Mutating a nanobody against a DUF7674 protein

The starting design is a 121-residue nanobody with no reliably predicted way of sitting on its target, a DUF7674 domain-containing protein from Nocardioides. All structures and outcomes here are computed, so statements about binding describe the quality of a modelled interface and are untested by experiment.

Target sequence: MSAEEFTRFAARLAAITSAVGDALEADGEERAPDMEVPVLWMSALGHAVAAVLPTLSEHTQRAVLDLVEDGMASGGELLRTAVATGLLEALAHDMDRSRVPRDLVEPLLGAQSRAYLRAWDEFTLGEPSP

Starting nanobody: QVQLVESGGGLVQAGGSLRLSCAASGYTSSIEPIGWFRQAPGKEREGVAAMLDFLGVDLYADSVKGRFTISRDKGKNTVYLQMDSLKPEDTATYYCAAGALPGGRLNFDQWGQGTQVTVSS

Co-folded model of the target and the binder:
């Protein structure tokens, strides 16, 4: 059940672009979900997304972040946790380190991804004005 | 009128543990979202942990992941921060904060007075 959700997520990502999986492998990580450490695999995936997102077309950028949003909105508990605390937190770290432009990422986020990253900013970088 | 009162701070040796409590009074409903923040001398205030119930996850600063755990006793309207494997770098004033906007967004507009945690070598 959970493994099927992760495999489906990975397959949908690969159908959008091979670039993320290529970056993941270049860092020595598995393309296939590691169900022994799913949050860590999803964190590695988040760093890979951050690394390649600036090189993708606008259409592909949006498709990738829309898939992430679907994971947040429609995923089971384990998938949601891995997307939030793994992928999105990795993305937040890479924005904080200027590895990916914040102005690029923020317009692409769906509602639940945006809510999580806003909570991350309010929590880690100080409280933004409402 | 809502008040948040922190307790459980103190002096502890490195490697030790403390449990902070945040008691809410004056509440007639849930105190969500709620979180812990800290401020060390000469540093900006930083988030430590928060409960994001609308997303079904808890949020932690990287510096405390695996060592700190946020939890709640909803029957007492009390939130806890269990702090294990404490380091001198954890020395700070710790604040409990609460508040929400529609949609579960964090809007920490209610703050406690703070409790001091000092971790010695």

Residues are numbered sequentially along each chain, without an antibody numbering scheme. Every mutation is made in the nanobody, and each variant is compared with the parent sequence, meaning the best design so far.

The first variant, Gly103→Glu in CDR3, scores about level with the parent sequence and is set aside. Adding an acidic side chain leaves the nanobody's placement unresolved.

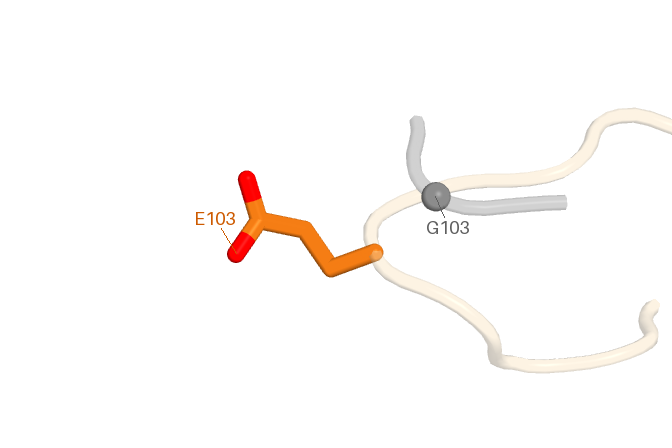
Gly103→Glu, with the old binder laid onto the new pose; close-ups show old side chains in gray, new ones in orange and target residues in blue, though none is near enough here. Here and below, any dashes link polar atoms that lie close in one sampled model; a bond that most other predictions lack is treated as absent in the text.

Combining Leu52→Trp and Phe54→Ile in CDR2 with Arg105→Lys and Phe108→His in CDR3 gives a variant that underperforms in silico. Neither design docks convincingly, so contacts cannot explain the decline.

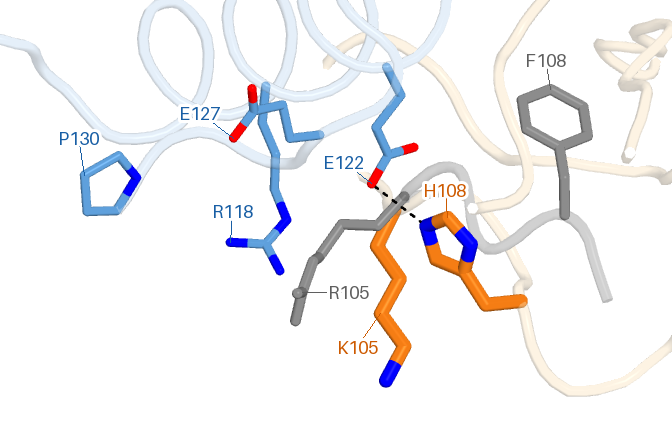
Arg105→Lys and Phe108→His with target Arg118, Glu122, Glu127 and Pro130.

Leu59→Met in CDR2 is predicted to boost binding greatly. A defined pose appears, with Met59 resting against target Tyr116, Ala119, Trp120 and Phe123. Methionine is unbranched and flexible, and probably fits this largely aromatic helical face better than forked leucine does. This variant becomes the parent sequence.

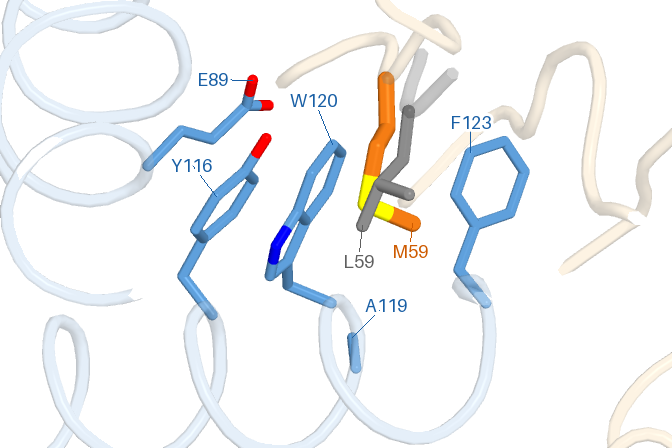
Leu59→Met with target Glu89, Tyr116, Ala119, Trp120 and Phe123.

A variant carrying Phe54→Tyr and Leu55→Arg in CDR2 and Leu106→Ile in CDR3 scores far below the parent sequence. The defined pose disappears. Leu55 lies against target Gln112, Ala115 and Tyr116, where a charged arginine may be hard to bury, though its effect cannot be separated from the others.

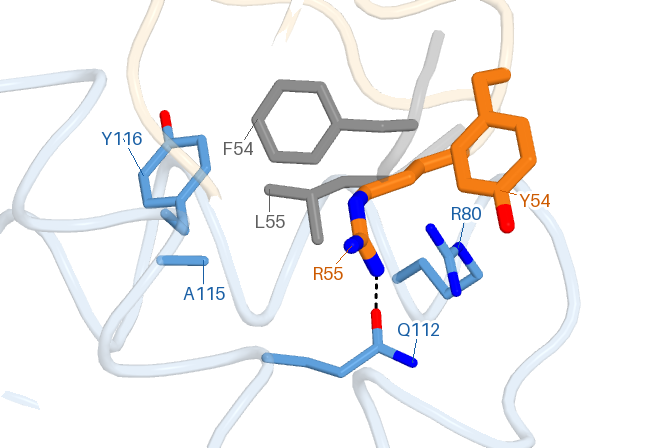
Leu55→Arg and Phe54→Tyr with target Arg80, Gln112, Ala115 and Tyr116.

Leu52→Phe, Phe54→Tyr and Arg105→Glu together leave the score essentially unchanged and are not kept. Phe52 retains leucine's contact with target Ala119 but loses Tyr116. Positions 54 and 105 only graze the target in the parent sequence, which may explain why even a charge reversal is tolerated.

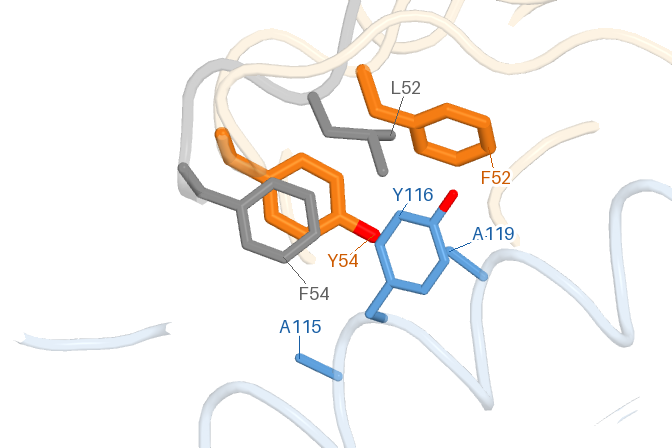
Leu52→Phe and Phe54→Tyr with target Ala115, Tyr116 and Ala119.

On its own, Leu55→Trp is inferior by the score. The large indole reaches target Met72 and Ala84 and hydrogen-bonds to the Met72 backbone, but the pose shifts. Nanobody Leu52 leaves target Tyr116 and Ala119, and nanobody Gly56 loses its backbone hydrogen bond to target Arg80. These losses may outweigh the new packing.

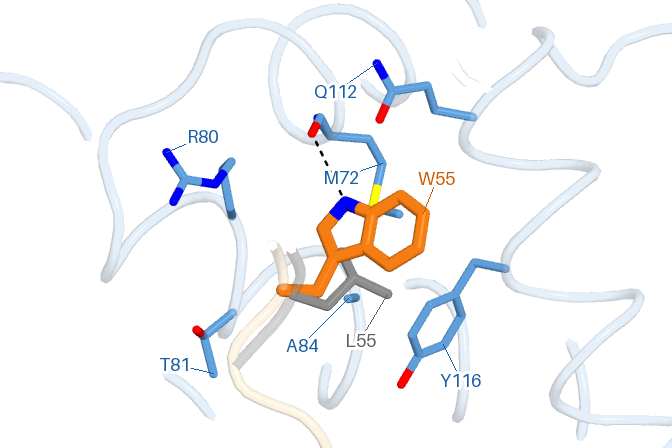
Leu55→Trp, with the old binder laid onto the new pose, beside target Met72, Arg80, Thr81, Ala84, Gln112 and Tyr116.

Ala50→Leu in CDR2 roughly ties with the parent sequence. Either side chain touches target Phe123, and the extra bulk finds no new partner. Ala50 stays.

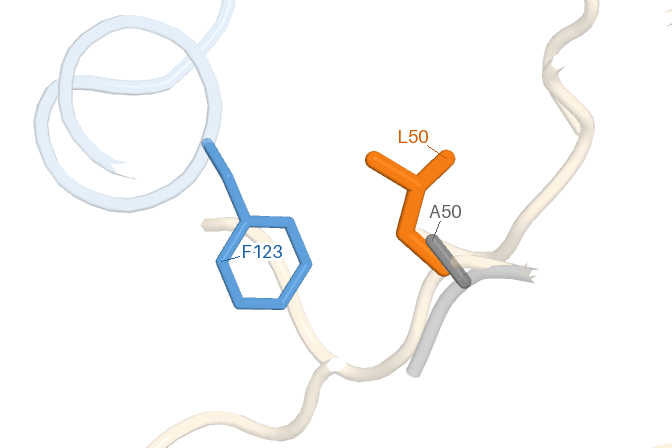
Ala50→Leu with target Phe123.

Met59→Ile is predicted to diminish binding. Isoleucine still meets target Ala119, Trp120 and Phe123 but misses Tyr116, and a new salt bridge from nanobody Arg105 to target Glu122 does not compensate. Methionine's longer reach appears to matter.

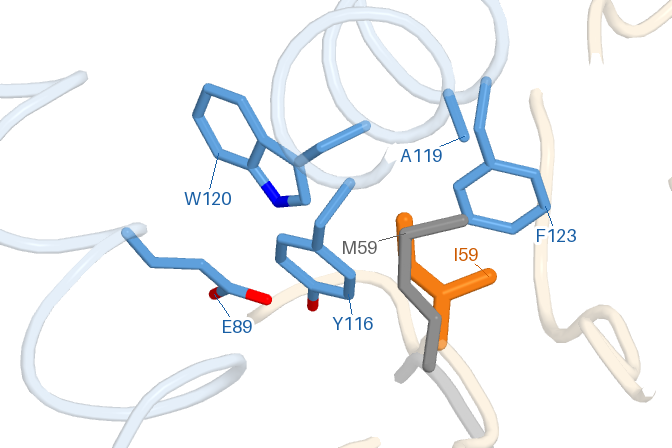
Met59→Ile with target Glu89, Tyr116, Ala119, Trp120 and Phe123.

With Ile34→Thr in CDR1, Leu55→Ile and Met59→Leu, the nanobody underperforms severely in silico. It no longer has a dependable pose. The return to Leu59 is the likeliest cause, since the starting design has the same problem, although the other mutations may contribute.

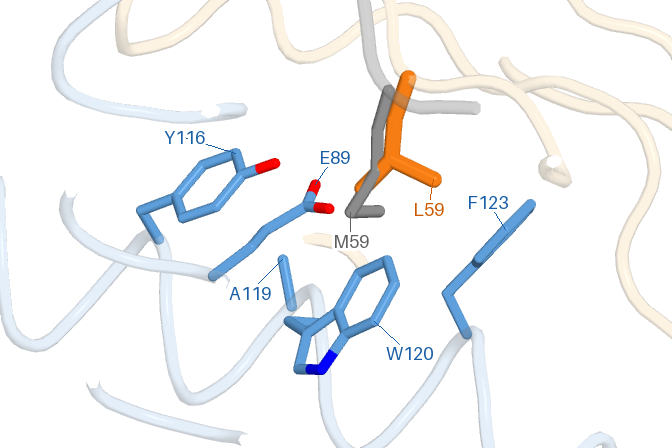
Met59→Leu with target Glu89, Tyr116, Ala119, Trp120 and Phe123.

The combination of Leu52→Ile, Leu55→Met, Asp58→Gln and Leu106→Ile is far inferior by the score. Gln58 in CDR2 gains hydrogen bonds to target Glu77 and Thr81, but Ile52 disengages and Met55 lacks leucine's backbone hydrogen bond to target Arg80. New polar contacts must displace water and may be a poor exchange for the lost interactions.

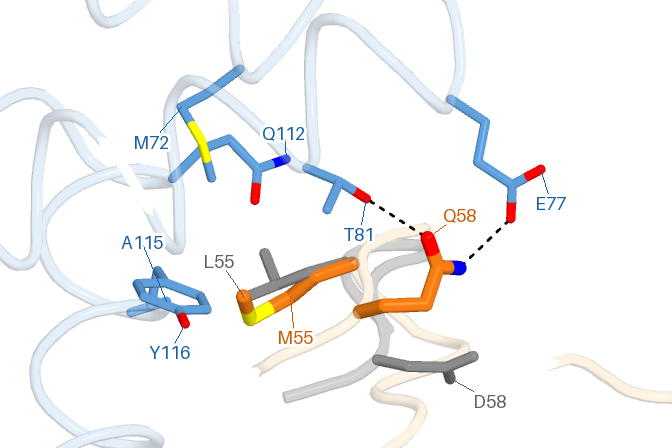
Leu55→Met and Asp58→Gln with target Met72, Glu77, Thr81, Gln112, Ala115 and Tyr116.

A variant with Leu55→Trp, Gly103→Glu and Arg105→Lys outperforms the parent sequence in silico, and all three mutations are carried forward. Trp55 nestles among target Met72, Arg80, Ala115 and Tyr116, keeps the backbone hydrogen bond to Arg80 and adds a hydrogen bond to Gln112. Because tryptophan alone scores below leucine, its value seems to depend on the accompanying mutations. Neither Glu103 nor Lys105 touches the target consistently, so the contacts do not show how they help.

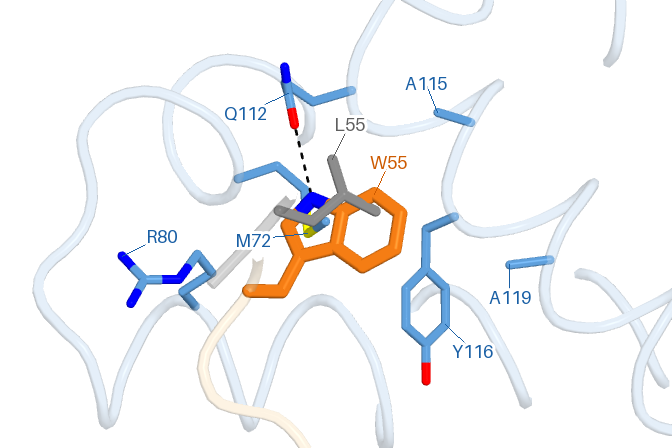
Leu55→Trp with target Met72, Arg80, Gln112, Ala115, Tyr116 and Ala119.

Glu32→Asp and Pro33→Val in CDR1, joined by Leu106→Phe and Phe108→Leu in CDR3, score far above the parent sequence, and this variant replaces it. Where Leu106 meets only target Ala119, Phe106 extends over Glu122 and Phe123 too, and its backbone hydrogen-bonds to Glu122. Nanobody Leu101 and Gly104 also engage target Ala119, while nanobody Asp62 reaches target Trp120. Position 108 gives up a backbone hydrogen bond to target Ser129, and the CDR1 pair makes no lasting contact. Aromatic packing by Phe106 is a plausible source of the gain, but it is not tested alone.

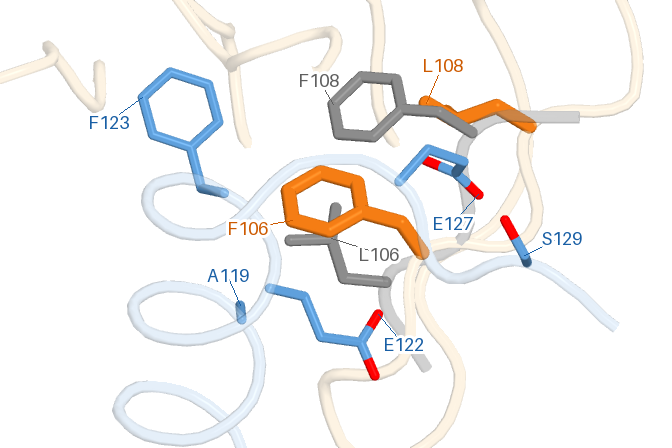
Leu106→Phe and Phe108→Leu with target Ala119, Glu122, Phe123, Glu127 and Ser129.

Together, Phe54→Tyr, Trp55→Tyr, Val57→Leu and Lys105→Asp are predicted to diminish binding sharply. Asp105 turns a like-charge encounter with target Arg118 into a salt bridge, which looks favorable. The smaller Tyr55, however, loses packing against target Arg80 and Ala115, possibly costing more than an exposed ion pair returns.

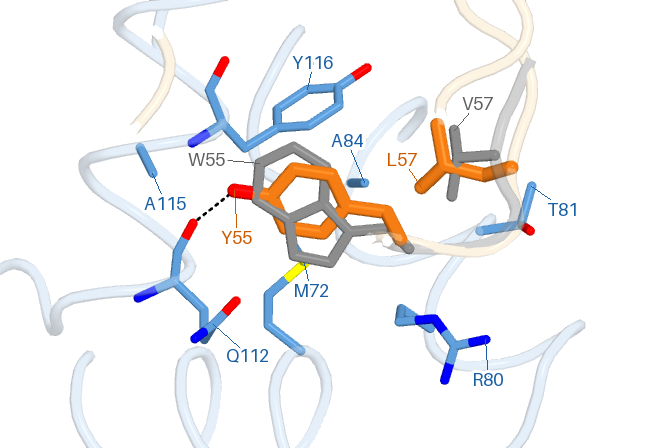
Trp55→Tyr and Val57→Leu with target Met72, Arg80, Thr81, Ala84, Gln112, Ala115 and Tyr116.

The single mutation Leu108→Asn scores far below the parent sequence. Leu108 has no persistent target contact, and Asn108 merely brushes target Ser129. Elsewhere, nanobody Gly47 and Trp55 lose their backbone hydrogen bonds to target Phe123 and Arg80, respectively, and Met59 leaves target Ala119. A hydrophobic residue at 108 may therefore act indirectly, supporting the shape of the binding surface.

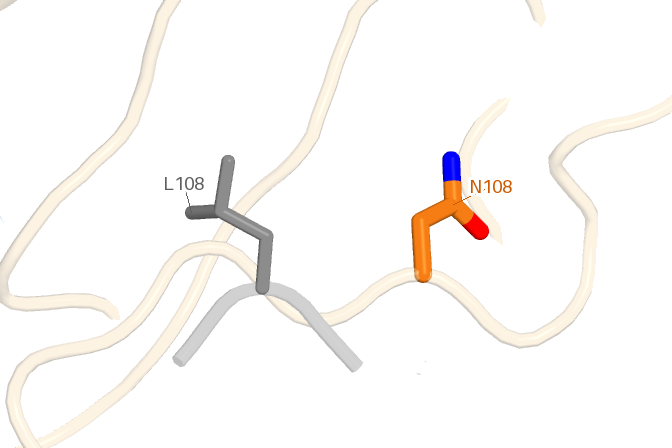
Leu108→Asn, with the old binder laid onto the new pose and no target residue near enough to draw.

Trp55→Leu, Asp58→Asn, Leu101→Val and Leu108→Phe yield a variant that underperforms by a wide margin in silico. Leu55 keeps target Gln112 and Tyr116 but loses Met72, Arg80 and Ala115, while Val101 falls away from target Ala119. Shortening these side chains probably leaves both patches underfilled.

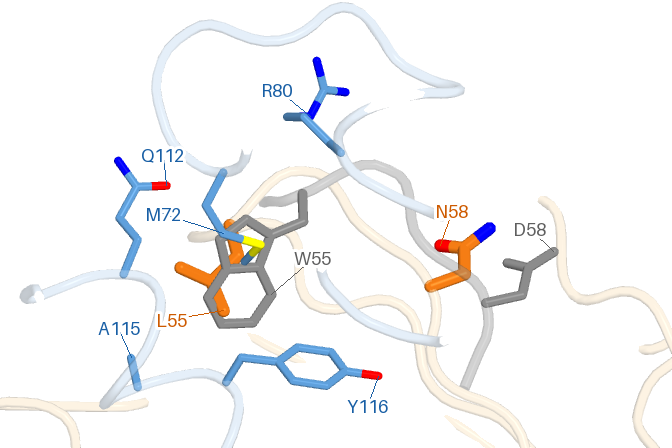
Trp55→Leu and Asp58→Asn with target Met72, Arg80, Gln112, Ala115 and Tyr116.

Introducing Val57→Thr, Met59→Tyr, Lys105→Tyr and Phe106→Arg is predicted to diminish binding greatly. No trustworthy pose remains. Met59 and Phe106 both cover target Ala119 and Phe123, a nonpolar patch that may not accommodate a rigid ring at 59 or a charge at 106.

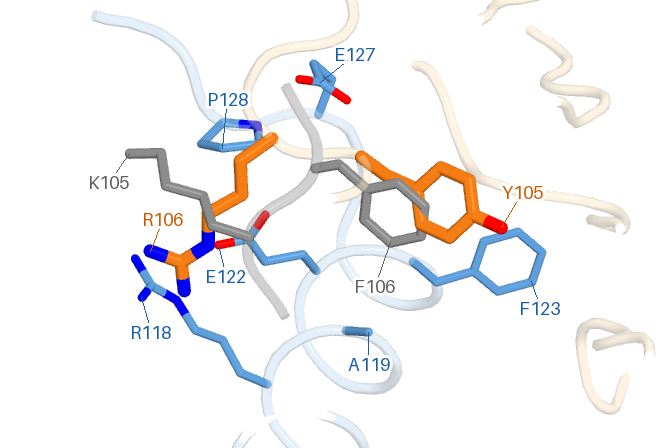
Phe106→Arg and Lys105→Tyr, with the variant laid onto the earlier pose, beside target Arg118, Ala119, Glu122, Phe123, Glu127 and Pro128.

A variant bearing Trp55→Tyr, Gly104→Tyr and Lys105→Asp is much inferior by the score. Tyr55 again loses packing against target Arg80, and Asp105 finds no stable partner. Tyr104 touches target Ala115 but lacks glycine's backbone hydrogen bond with Ala119, from which nanobody Leu101 also withdraws. Glycine may allow a close approach that tyrosine obstructs, though the mutations cannot be judged separately.

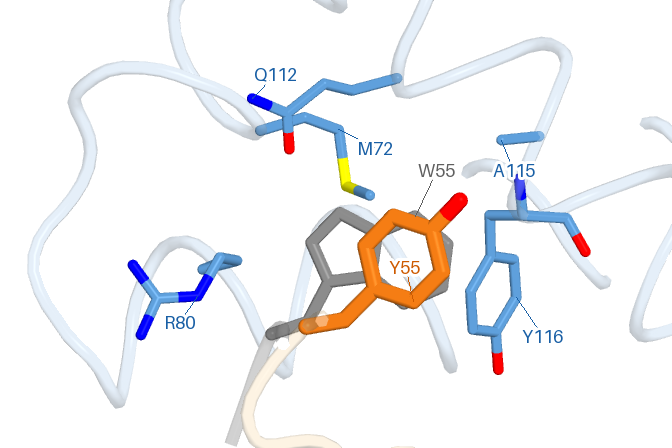
Trp55→Tyr with target Met72, Arg80, Gln112, Ala115 and Tyr116.

The best design overall carries Glu32→Asp, Pro33→Val, Leu55→Trp, Leu59→Met, Gly103→Glu, Arg105→Lys, Leu106→Phe and Phe108→Leu. It scores far above the starting design and has a confidently predicted interface.

Final nanobody: QVQLVESGGGLVQAGGSLRLSCAASGYTSSIDVIGWFRQAPGKEREGVAAMLDFWGVDMYADSVKGRFTISRDKGKNTVYLQMDSLKPEDTATYYCAAGALPEGKFNLDQWGQGTQVTVSS

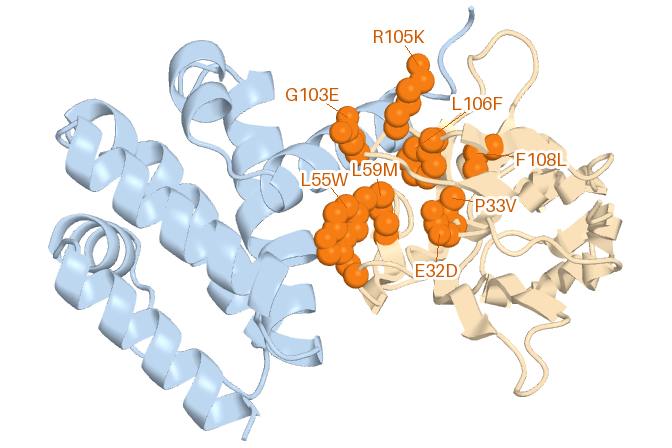
The whole final complex, with the target pale blue, the nanobody pale orange and side chains that differ from the start as orange spheres.

The predictions favor a binder that covers the target's helical face at Tyr116, Ala119, Trp120 and Phe123 with well-fitted hydrophobic side chains. The clearest preference is for flexible methionine at nanobody position 59, over branched leucine or isoleucine. Evidence from combined mutations supports phenylalanine at 106, leucine at 101 and glycine at 104. Tryptophan at 55 spans target Met72, Arg80 and Tyr116, but is favored only in designs that also carry Glu103 and Lys105. In the modelled framework, Phe37 and Gly47 hold target Phe123, Asp62 hydrogen-bonds to target His93, and Lys65 pairs with target Glu89.

The predictions disfavor polar asparagine in place of Leu108, even though that leucine makes no lasting target contact. They also disfavor combinations that put arginine at 55 or 106, shrink an established Trp55, or gain hydrogen bonds and salt bridges at the expense of the central packing.